Editing a nanobody against the HigA antitoxin

The target is the HigA family addiction module antitoxin from unclassified Brevundimonas: MKQHRADPIPWDGDYSRFSRPLAHPGEHLRLDYLPEFKLDAQALSRALGLSDDSLVQMLLNEQLSVSLDLASKLGVVFGTSTEYWLNLQASHDQSVVALKHRP

The starting binder is a nanobody, numbered sequentially along its chain: DVQLVESGGGLVQAGGSLRLSCAASGFTIRRYIMYWGRQAPGKGREWVSGISDGSDDTAYASSVKGRFTISRDNAKNTLYLQMNNLKPEDTALYYCVKEDLGGGYSGTPPNASFYWGQGTQVTVSS

Here is the predicted structure of the unmutated complex.
Amino acid sequence: MKQHRADPIPWDGDYSRFSRPLAHPGEHLRLDYLPEFKLDAQALSRALGLSDDSLVQMLLNEQLSVSLDLASKLGVVFGTSTEYWLNLQASHDQSVVALKHRP
Amino acid sequence: DVQLVESGGGLVQAGGSLRLSCAASGFTIRRYIMYWGRQAPGKGREWVSGISDGSDDTAYASSVKGRFTISRDNAKNTLYLQMNNLKPEDTALYYCVKEDLGGGYSGTPPNASFYWGQGTQVTVSS
């Protein structure tokens, strides 16, 4: 029986153990969520309540950070929490910083 | 209903090899950082190896670097650990681990929620 656990594996959050940044939320959308939900940029834009697809195109090209408002809207569309998208963005950002300070 | 089922453990002589598998269900392994951890009798859990989300980037504990290789097969939704040149010190219960970004993530990874299986025993004899 496998289940959710809070017990620690001693992962210290040192993303510098990797040689490249963690995936930007845009990469997850582009490679995983859009194909799974059979959406293109225009369809996602409509589902987010946007008038055109320019913001989604920026996100898919990793040229836009996920804001609280956008994370909330993405959560509604994809059935995730708001925190999921914020945490993807934070993990990516922290990994970029960690790699710059790598000894 | 995330599930992780480890297999491939066993008894092997020092210098031997084993390949561990972790069949995942209820989620897509490509989307998450995945890890192998281990716990030897009477000791705490130890991080062994990780594979980054969305890429093939990998990382290893210094004690296993050069001997172990983490990989995944996204089509089979399965994580692997190839273990070569095994040593008695590698004897442990091995777990695959999924990070949960949406449930309990609050900054530092140790207080984030994790999913892990029952593990598979690896015993390396002299």

All structures and binding outcomes here are computed, not measured.

Q: Before I order arginine 31 to histidine, is it predicted to hurt binding?

A: Yes, predicted binding suffers. In the binder's CDR1, Arg31 rests against target Asp32 and Tyr33 and forms a salt bridge with Glu36. Histidine touches target Leu31 and hydrogen-bonds to Asp32, but the bridge goes, and binder Asp53 loses target His28. This acidic patch probably prefers a long, positive side chain.

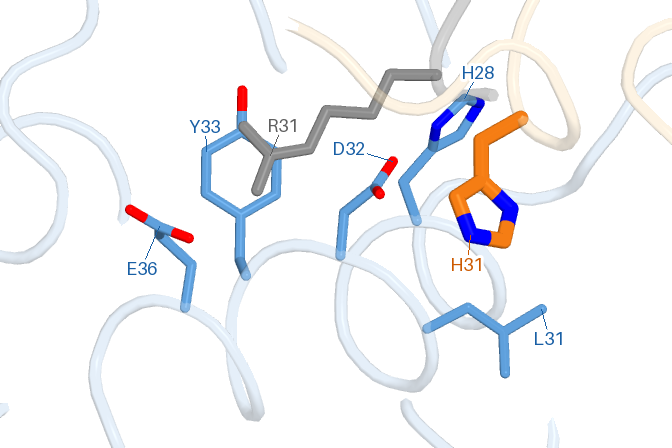
Arginine 31 to histidine near target Asp32 and Glu36, with the old side chain gray, the new one orange and target residues blue. Dashes in these pictures mark polar contacts in a single prediction; the text follows the consensus of the predictions, so the two can differ.

Q: What verdict would you give serine 52 to glycine with serine 113 to lysine?

A: Very unfavourable; predicted binding falls sharply. Binder Ser52 in CDR2 meets target Phe18, and Ser113 in CDR3 meets target His4. The variant cannot be placed reliably, so contacts cannot tell us which edit matters.

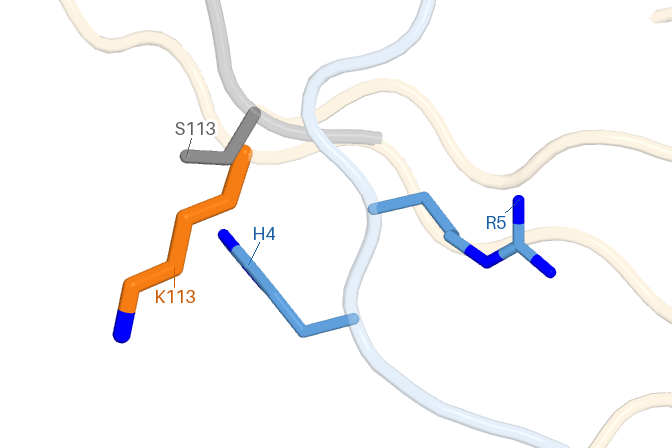
Serine 113 to lysine, overlaid on the earlier pose near target His4 and Arg5.

Q: Hypothetically, would aspartate 53 to glutamate make binding worse or better?

A: Worse, by prediction. Binder Asp53 in CDR2 hydrogen-bonds to target His28 and the backbone of Ala23. Glutamate touches target Leu22 and His28 but makes neither bond, suggesting that the same charge fits poorly on a longer side chain.

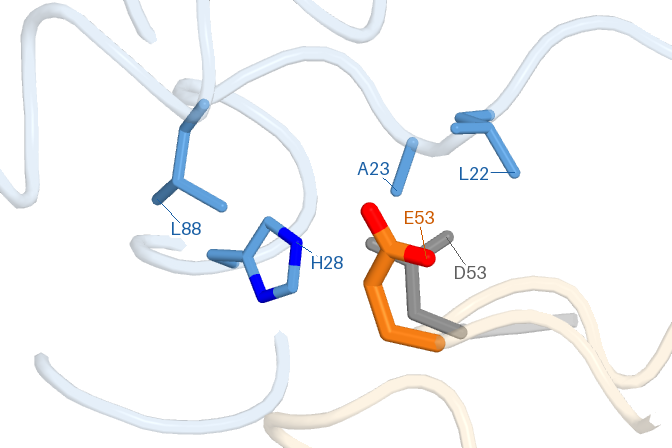
Aspartate 53 to glutamate beside target Leu22, Ala23 and His28.

Q: What's the binding outcome of arginine 30 to glutamate with tyrosine 105 to leucine?

A: A large predicted reduction. Binder Arg30 in CDR1 forms a salt bridge with target Asp32, while Tyr105 in CDR3 has no lasting contact. Charge reversal could repel Asp32, but there is no dependable pose and neither edit is tested alone.

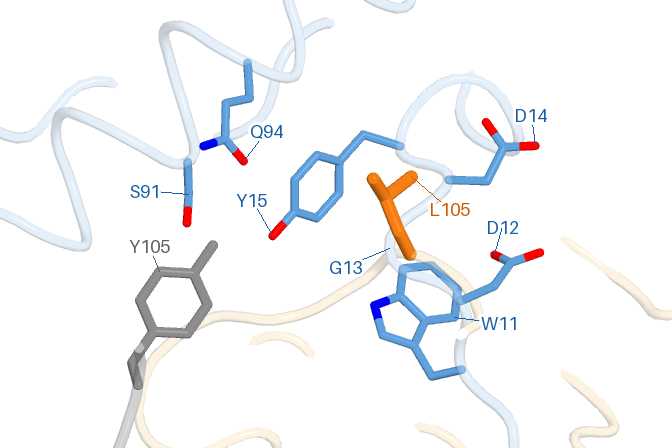
Tyrosine 105 to leucine, overlaid on the earlier pose near target Tyr15 and Ser91.

Q: Should aspartate 57 to histidine be avoided?

A: Yes, predicted binding drops steeply. Binder Asp57 in CDR2 lies against target Phe18 and hydrogen-bonds to Ser19 and the backbones of Ser19 and Arg20. Histidine yields no trustworthy pose, perhaps because this target loop needs a compact hydrogen-bond acceptor.

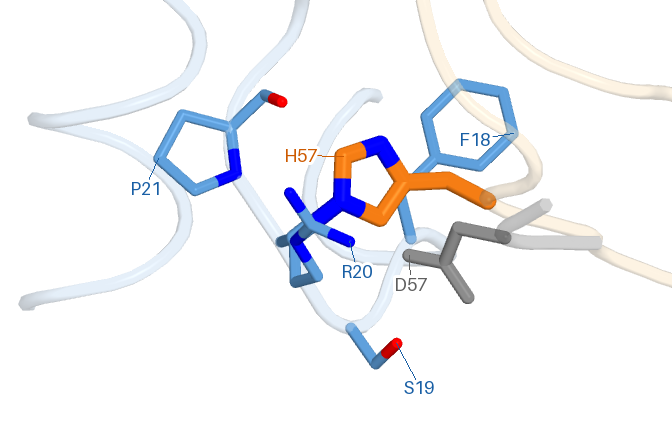
Aspartate 57 to histidine beside target Phe18, Ser19 and Arg20.

Q: Is the variant with isoleucine 33 to valine and alanine 112 to proline worse than the best design so far?

A: No, it is predicted to bind better, and both edits carry forward. In CDR1, Val33 keeps target Leu22 and trades Tyr15 for Phe18. Position 112 in CDR3 has no persistent contact before or after, but binder Val97 gains target Trp11 and binder Phe114 gains target Ile9. A smaller side chain or a stiffer loop might improve the fit; their effects cannot be separated.

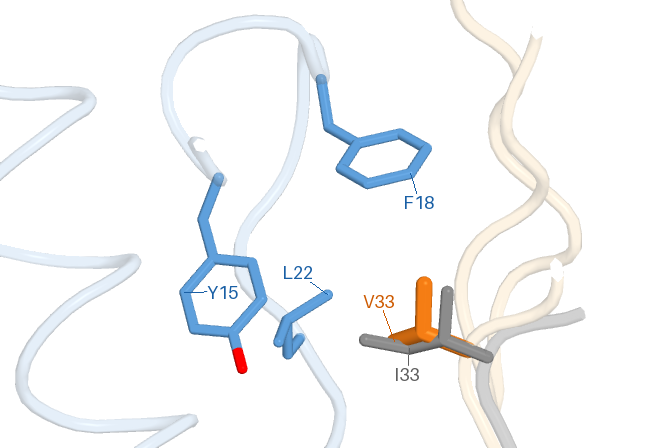
Isoleucine 33 to valine among target Tyr15, Phe18 and Leu22.

Q: Before I order aspartate 57 to proline, is it expected to hurt binding?

A: Yes, predicted binding suffers badly. Proline only touches target Arg20, giving up aspartate's hydrogen bonds to Ser19 and Arg20. Together with the histidine result, this suggests that those bonds anchor CDR2.

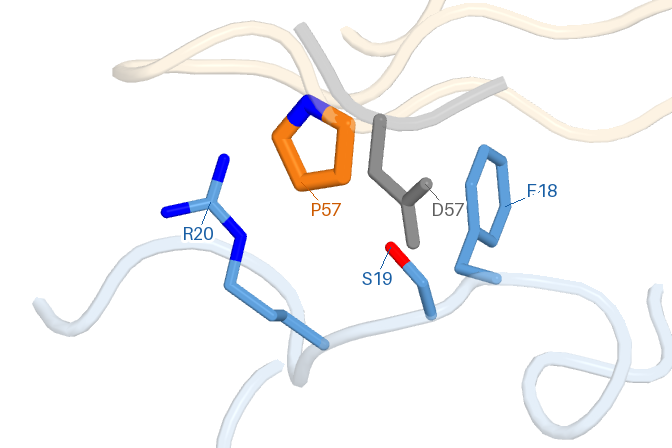
Aspartate 57 to proline beside target Phe18, Ser19 and Arg20.

Q: What verdict would you give aspartate 53 to histidine?

A: Unfavourable; modelled binding goes down. Histidine keeps a hydrogen bond to target His28 but, like glutamate, loses the one to the Ala23 backbone, which may be the important one. Binder Glu99 also loses its bond to target Tyr15.

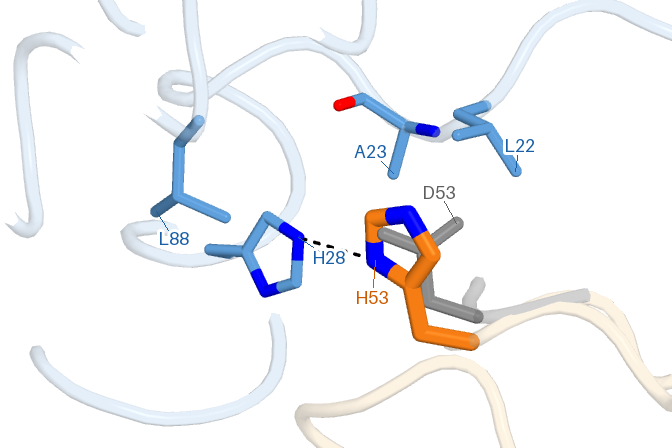
Aspartate 53 to histidine beside target Leu22, Ala23 and His28.

Q: Hypothetically, would serine 52 to tryptophan make binding worse or better?

A: Far worse, by prediction. The binder's small serine sits against target Phe18, whereas tryptophan gives no reliable placement. Crowding is plausible, although the earlier glycine pairing gives no sign that smaller is better.

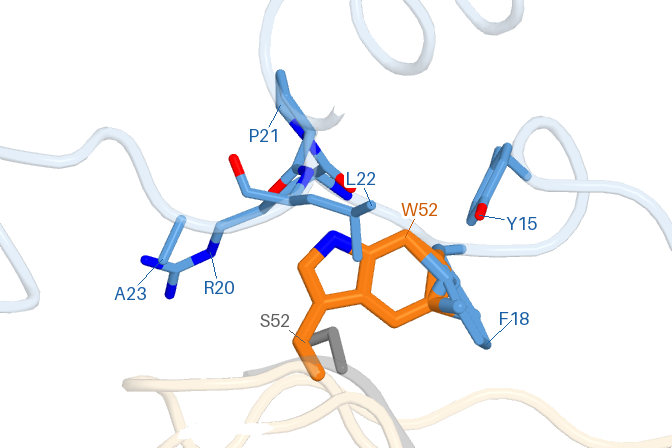
Serine 52 to tryptophan near target Phe18, Arg20 and Leu22.

Q: What's the binding outcome of glycine 50 to tryptophan?

A: A large computed reduction. Binder Gly50 in CDR2 only grazes target Phe18. Tryptophan presses on target Arg17 and Phe18, the binder shifts, and its Trp47 loses Arg17 while its Val97 loses target Trp11. There seems to be too little room for the ring.

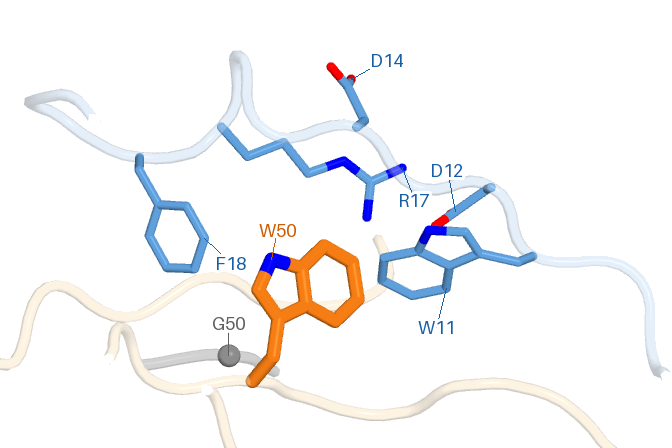
Glycine 50 to tryptophan near target Trp11, Arg17 and Phe18.

Q: Should aspartate 53 to tryptophan with proline 110 to arginine be avoided?

A: Yes, predicted binding drops. Binder Trp53 spreads over target Ala23, Glu27, His28 and Leu31 but makes neither of aspartate's hydrogen bonds. Position 110 in CDR3 skims target Gln94 either way. The missing Ala23 bond would fit the other results at 53, though arginine may contribute.

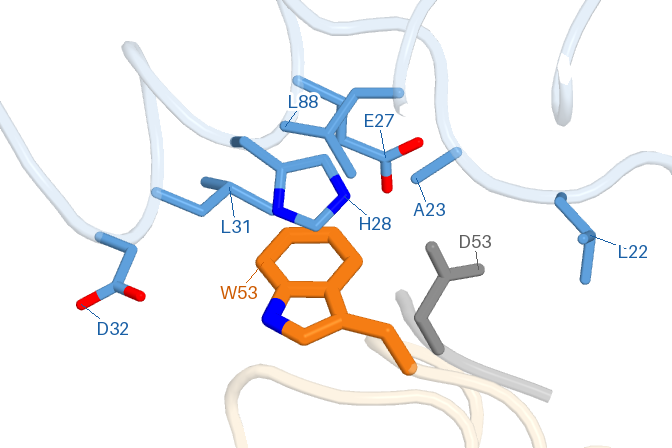
Aspartate 53 to tryptophan near target Ala23, Glu27, His28 and Leu31.

Q: Is the variant with arginine 31 to histidine and phenylalanine 114 to proline worse than the best design so far?

A: Yes, its predicted binding is far worse. Binder Arg31 now bridges to target Asp32 and Glu36, while Phe114 in CDR3 touches target Ile9 and shares a backbone hydrogen bond with Asp7. The variant has no dependable pose. Histidine alone hurts the starting design, and proline, lacking a backbone amide hydrogen, may add to the damage.

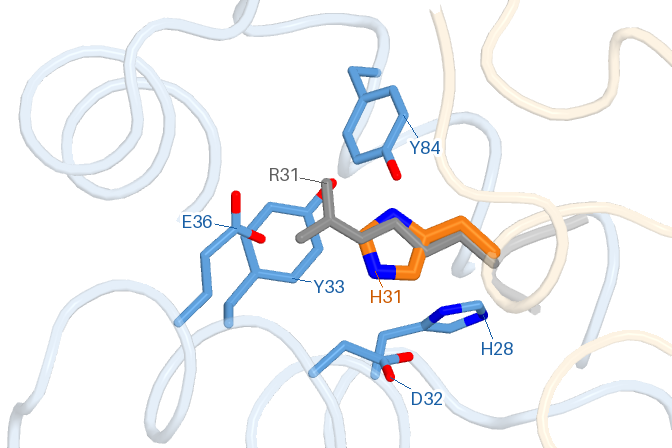
Arginine 31 to histidine near target Asp32, Tyr33 and Glu36.

Q: Before I order serine 52 to isoleucine with proline 109 to histidine, is the pair predicted to hurt binding?

A: Yes, modelled binding suffers greatly. Binder Ile52 reaches beyond target Phe18 to Arg20 and Leu22, but binder Asp57 loses its bond to the Arg20 backbone. In CDR3, His109 gives up proline's faint contact with target Gln94. Bulk at 52 may disturb Asp57, though the edits are not separated.

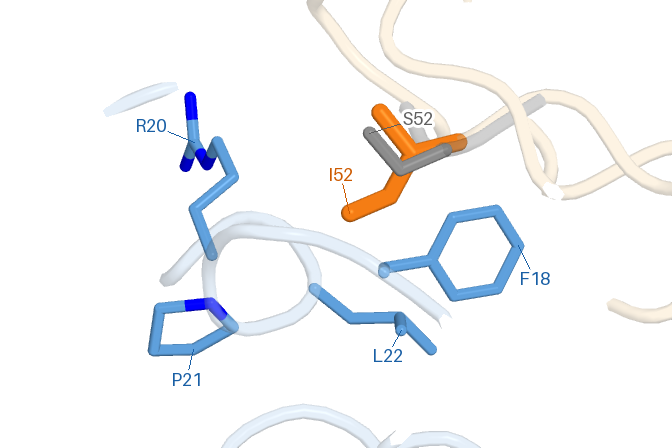
Serine 52 to isoleucine beside target Phe18, Arg20 and Leu22.

Q: What verdict would you give glycine 50 to tryptophan with glycine 54 to proline?

A: Very unfavourable; predicted binding falls a long way. Both CDR2 glycines have only marginal contacts. Trp50 now meets target Trp11 and Phe18, and Pro54 meets target Ala23, His28 and Leu31, but the binder moves and its Asp53 loses Ala23. Tryptophan alone also causes a shift and a large loss, so proline's role is unclear.

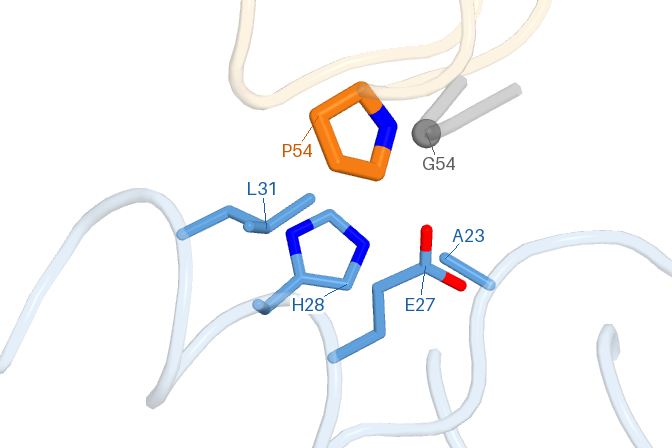
Glycine 54 to proline near target Ala23, His28 and Leu31.

Q: Hypothetically, would glycine 54 to leucine make binding worse or better?

A: Better, by prediction, and the edit is kept. Where glycine hardly reaches target Ala23 and Glu27, leucine lies against both and against His28. It probably fills open space beside the target helix without displacing binder Asp53. Binder Tyr105 and Pro110 also gain target Leu86 and Ala90, respectively.

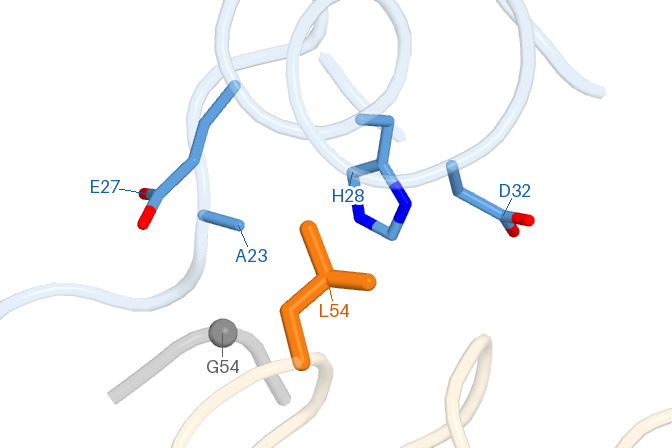
Glycine 54 to leucine beside target Ala23, Glu27 and His28.

Q: What's the binding outcome of arginine 30 to serine with tyrosine 32 to histidine?

A: A predicted reduction. In CDR1, Arg30 by now only brushes target Leu31, and serine has no lasting contact. Binder Tyr32 rests on target Tyr84, which histidine scarcely reaches. Weaker aromatic packing is a plausible cause, but neither edit is isolated.

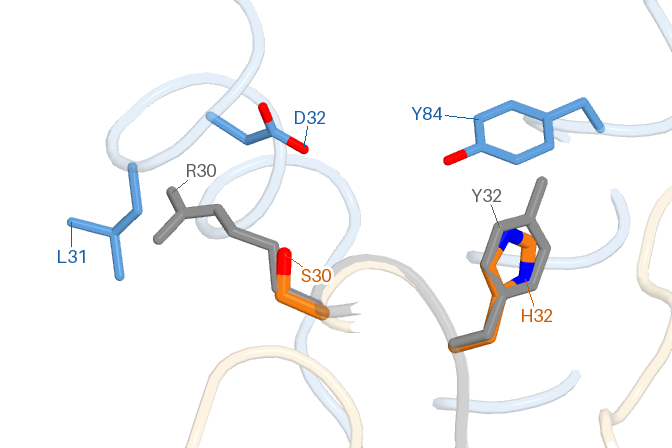
Tyrosine 32 to histidine and arginine 30 to serine near target Leu31, Asp32 and Tyr84.

The best design overall carries isoleucine 33 to valine, glycine 54 to leucine and alanine 112 to proline. It is predicted to bind far better than the start, with moderate confidence in the modelled interface.

Its sequence is: DVQLVESGGGLVQAGGSLRLSCAASGFTIRRYVMYWGRQAPGKGREWVSGISDLSDDTAYASSVKGRFTISRDNAKNTLYLQMNNLKPEDTALYYCVKEDLGGGYSGTPPNPSFYWGQGTQVTVSS

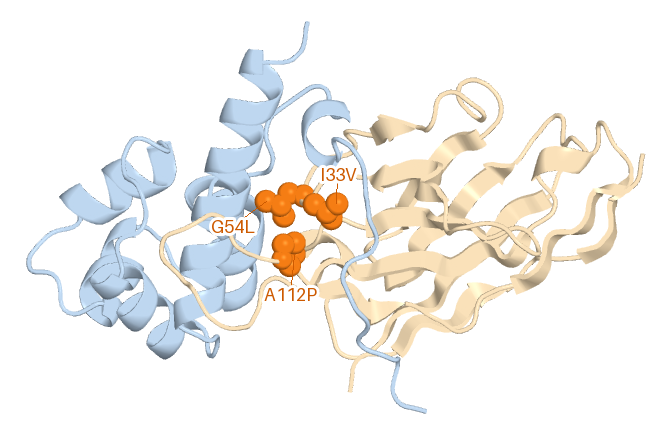
The final complex, with the target pale blue, the binder pale orange and side chains that differ from the start as orange spheres.

The predictions favour a CDR2 with short hydrogen-bond acceptors: Asp53 for target Ala23 and His28, and Asp57 for target Ser19 and Arg20. They favour small Gly50 and Ser52 facing target Phe18, but a hydrophobic leucine at 54 against the target helix. In CDR1 they favour positive Arg31 by target Asp32 and, less certainly, aromatic Tyr32 on target Tyr84. Binder Val33 and Pro112 are supported only as a pair. In the final model, binder Tyr35, Trp47 and Phe114 also gather around target Trp11.

The predictions argue against bulk at binder positions 50 and 52, replacing either aspartate, and removing the charge at 31. Added packing appears to help when it leaves the existing hydrogen bonds and pose intact.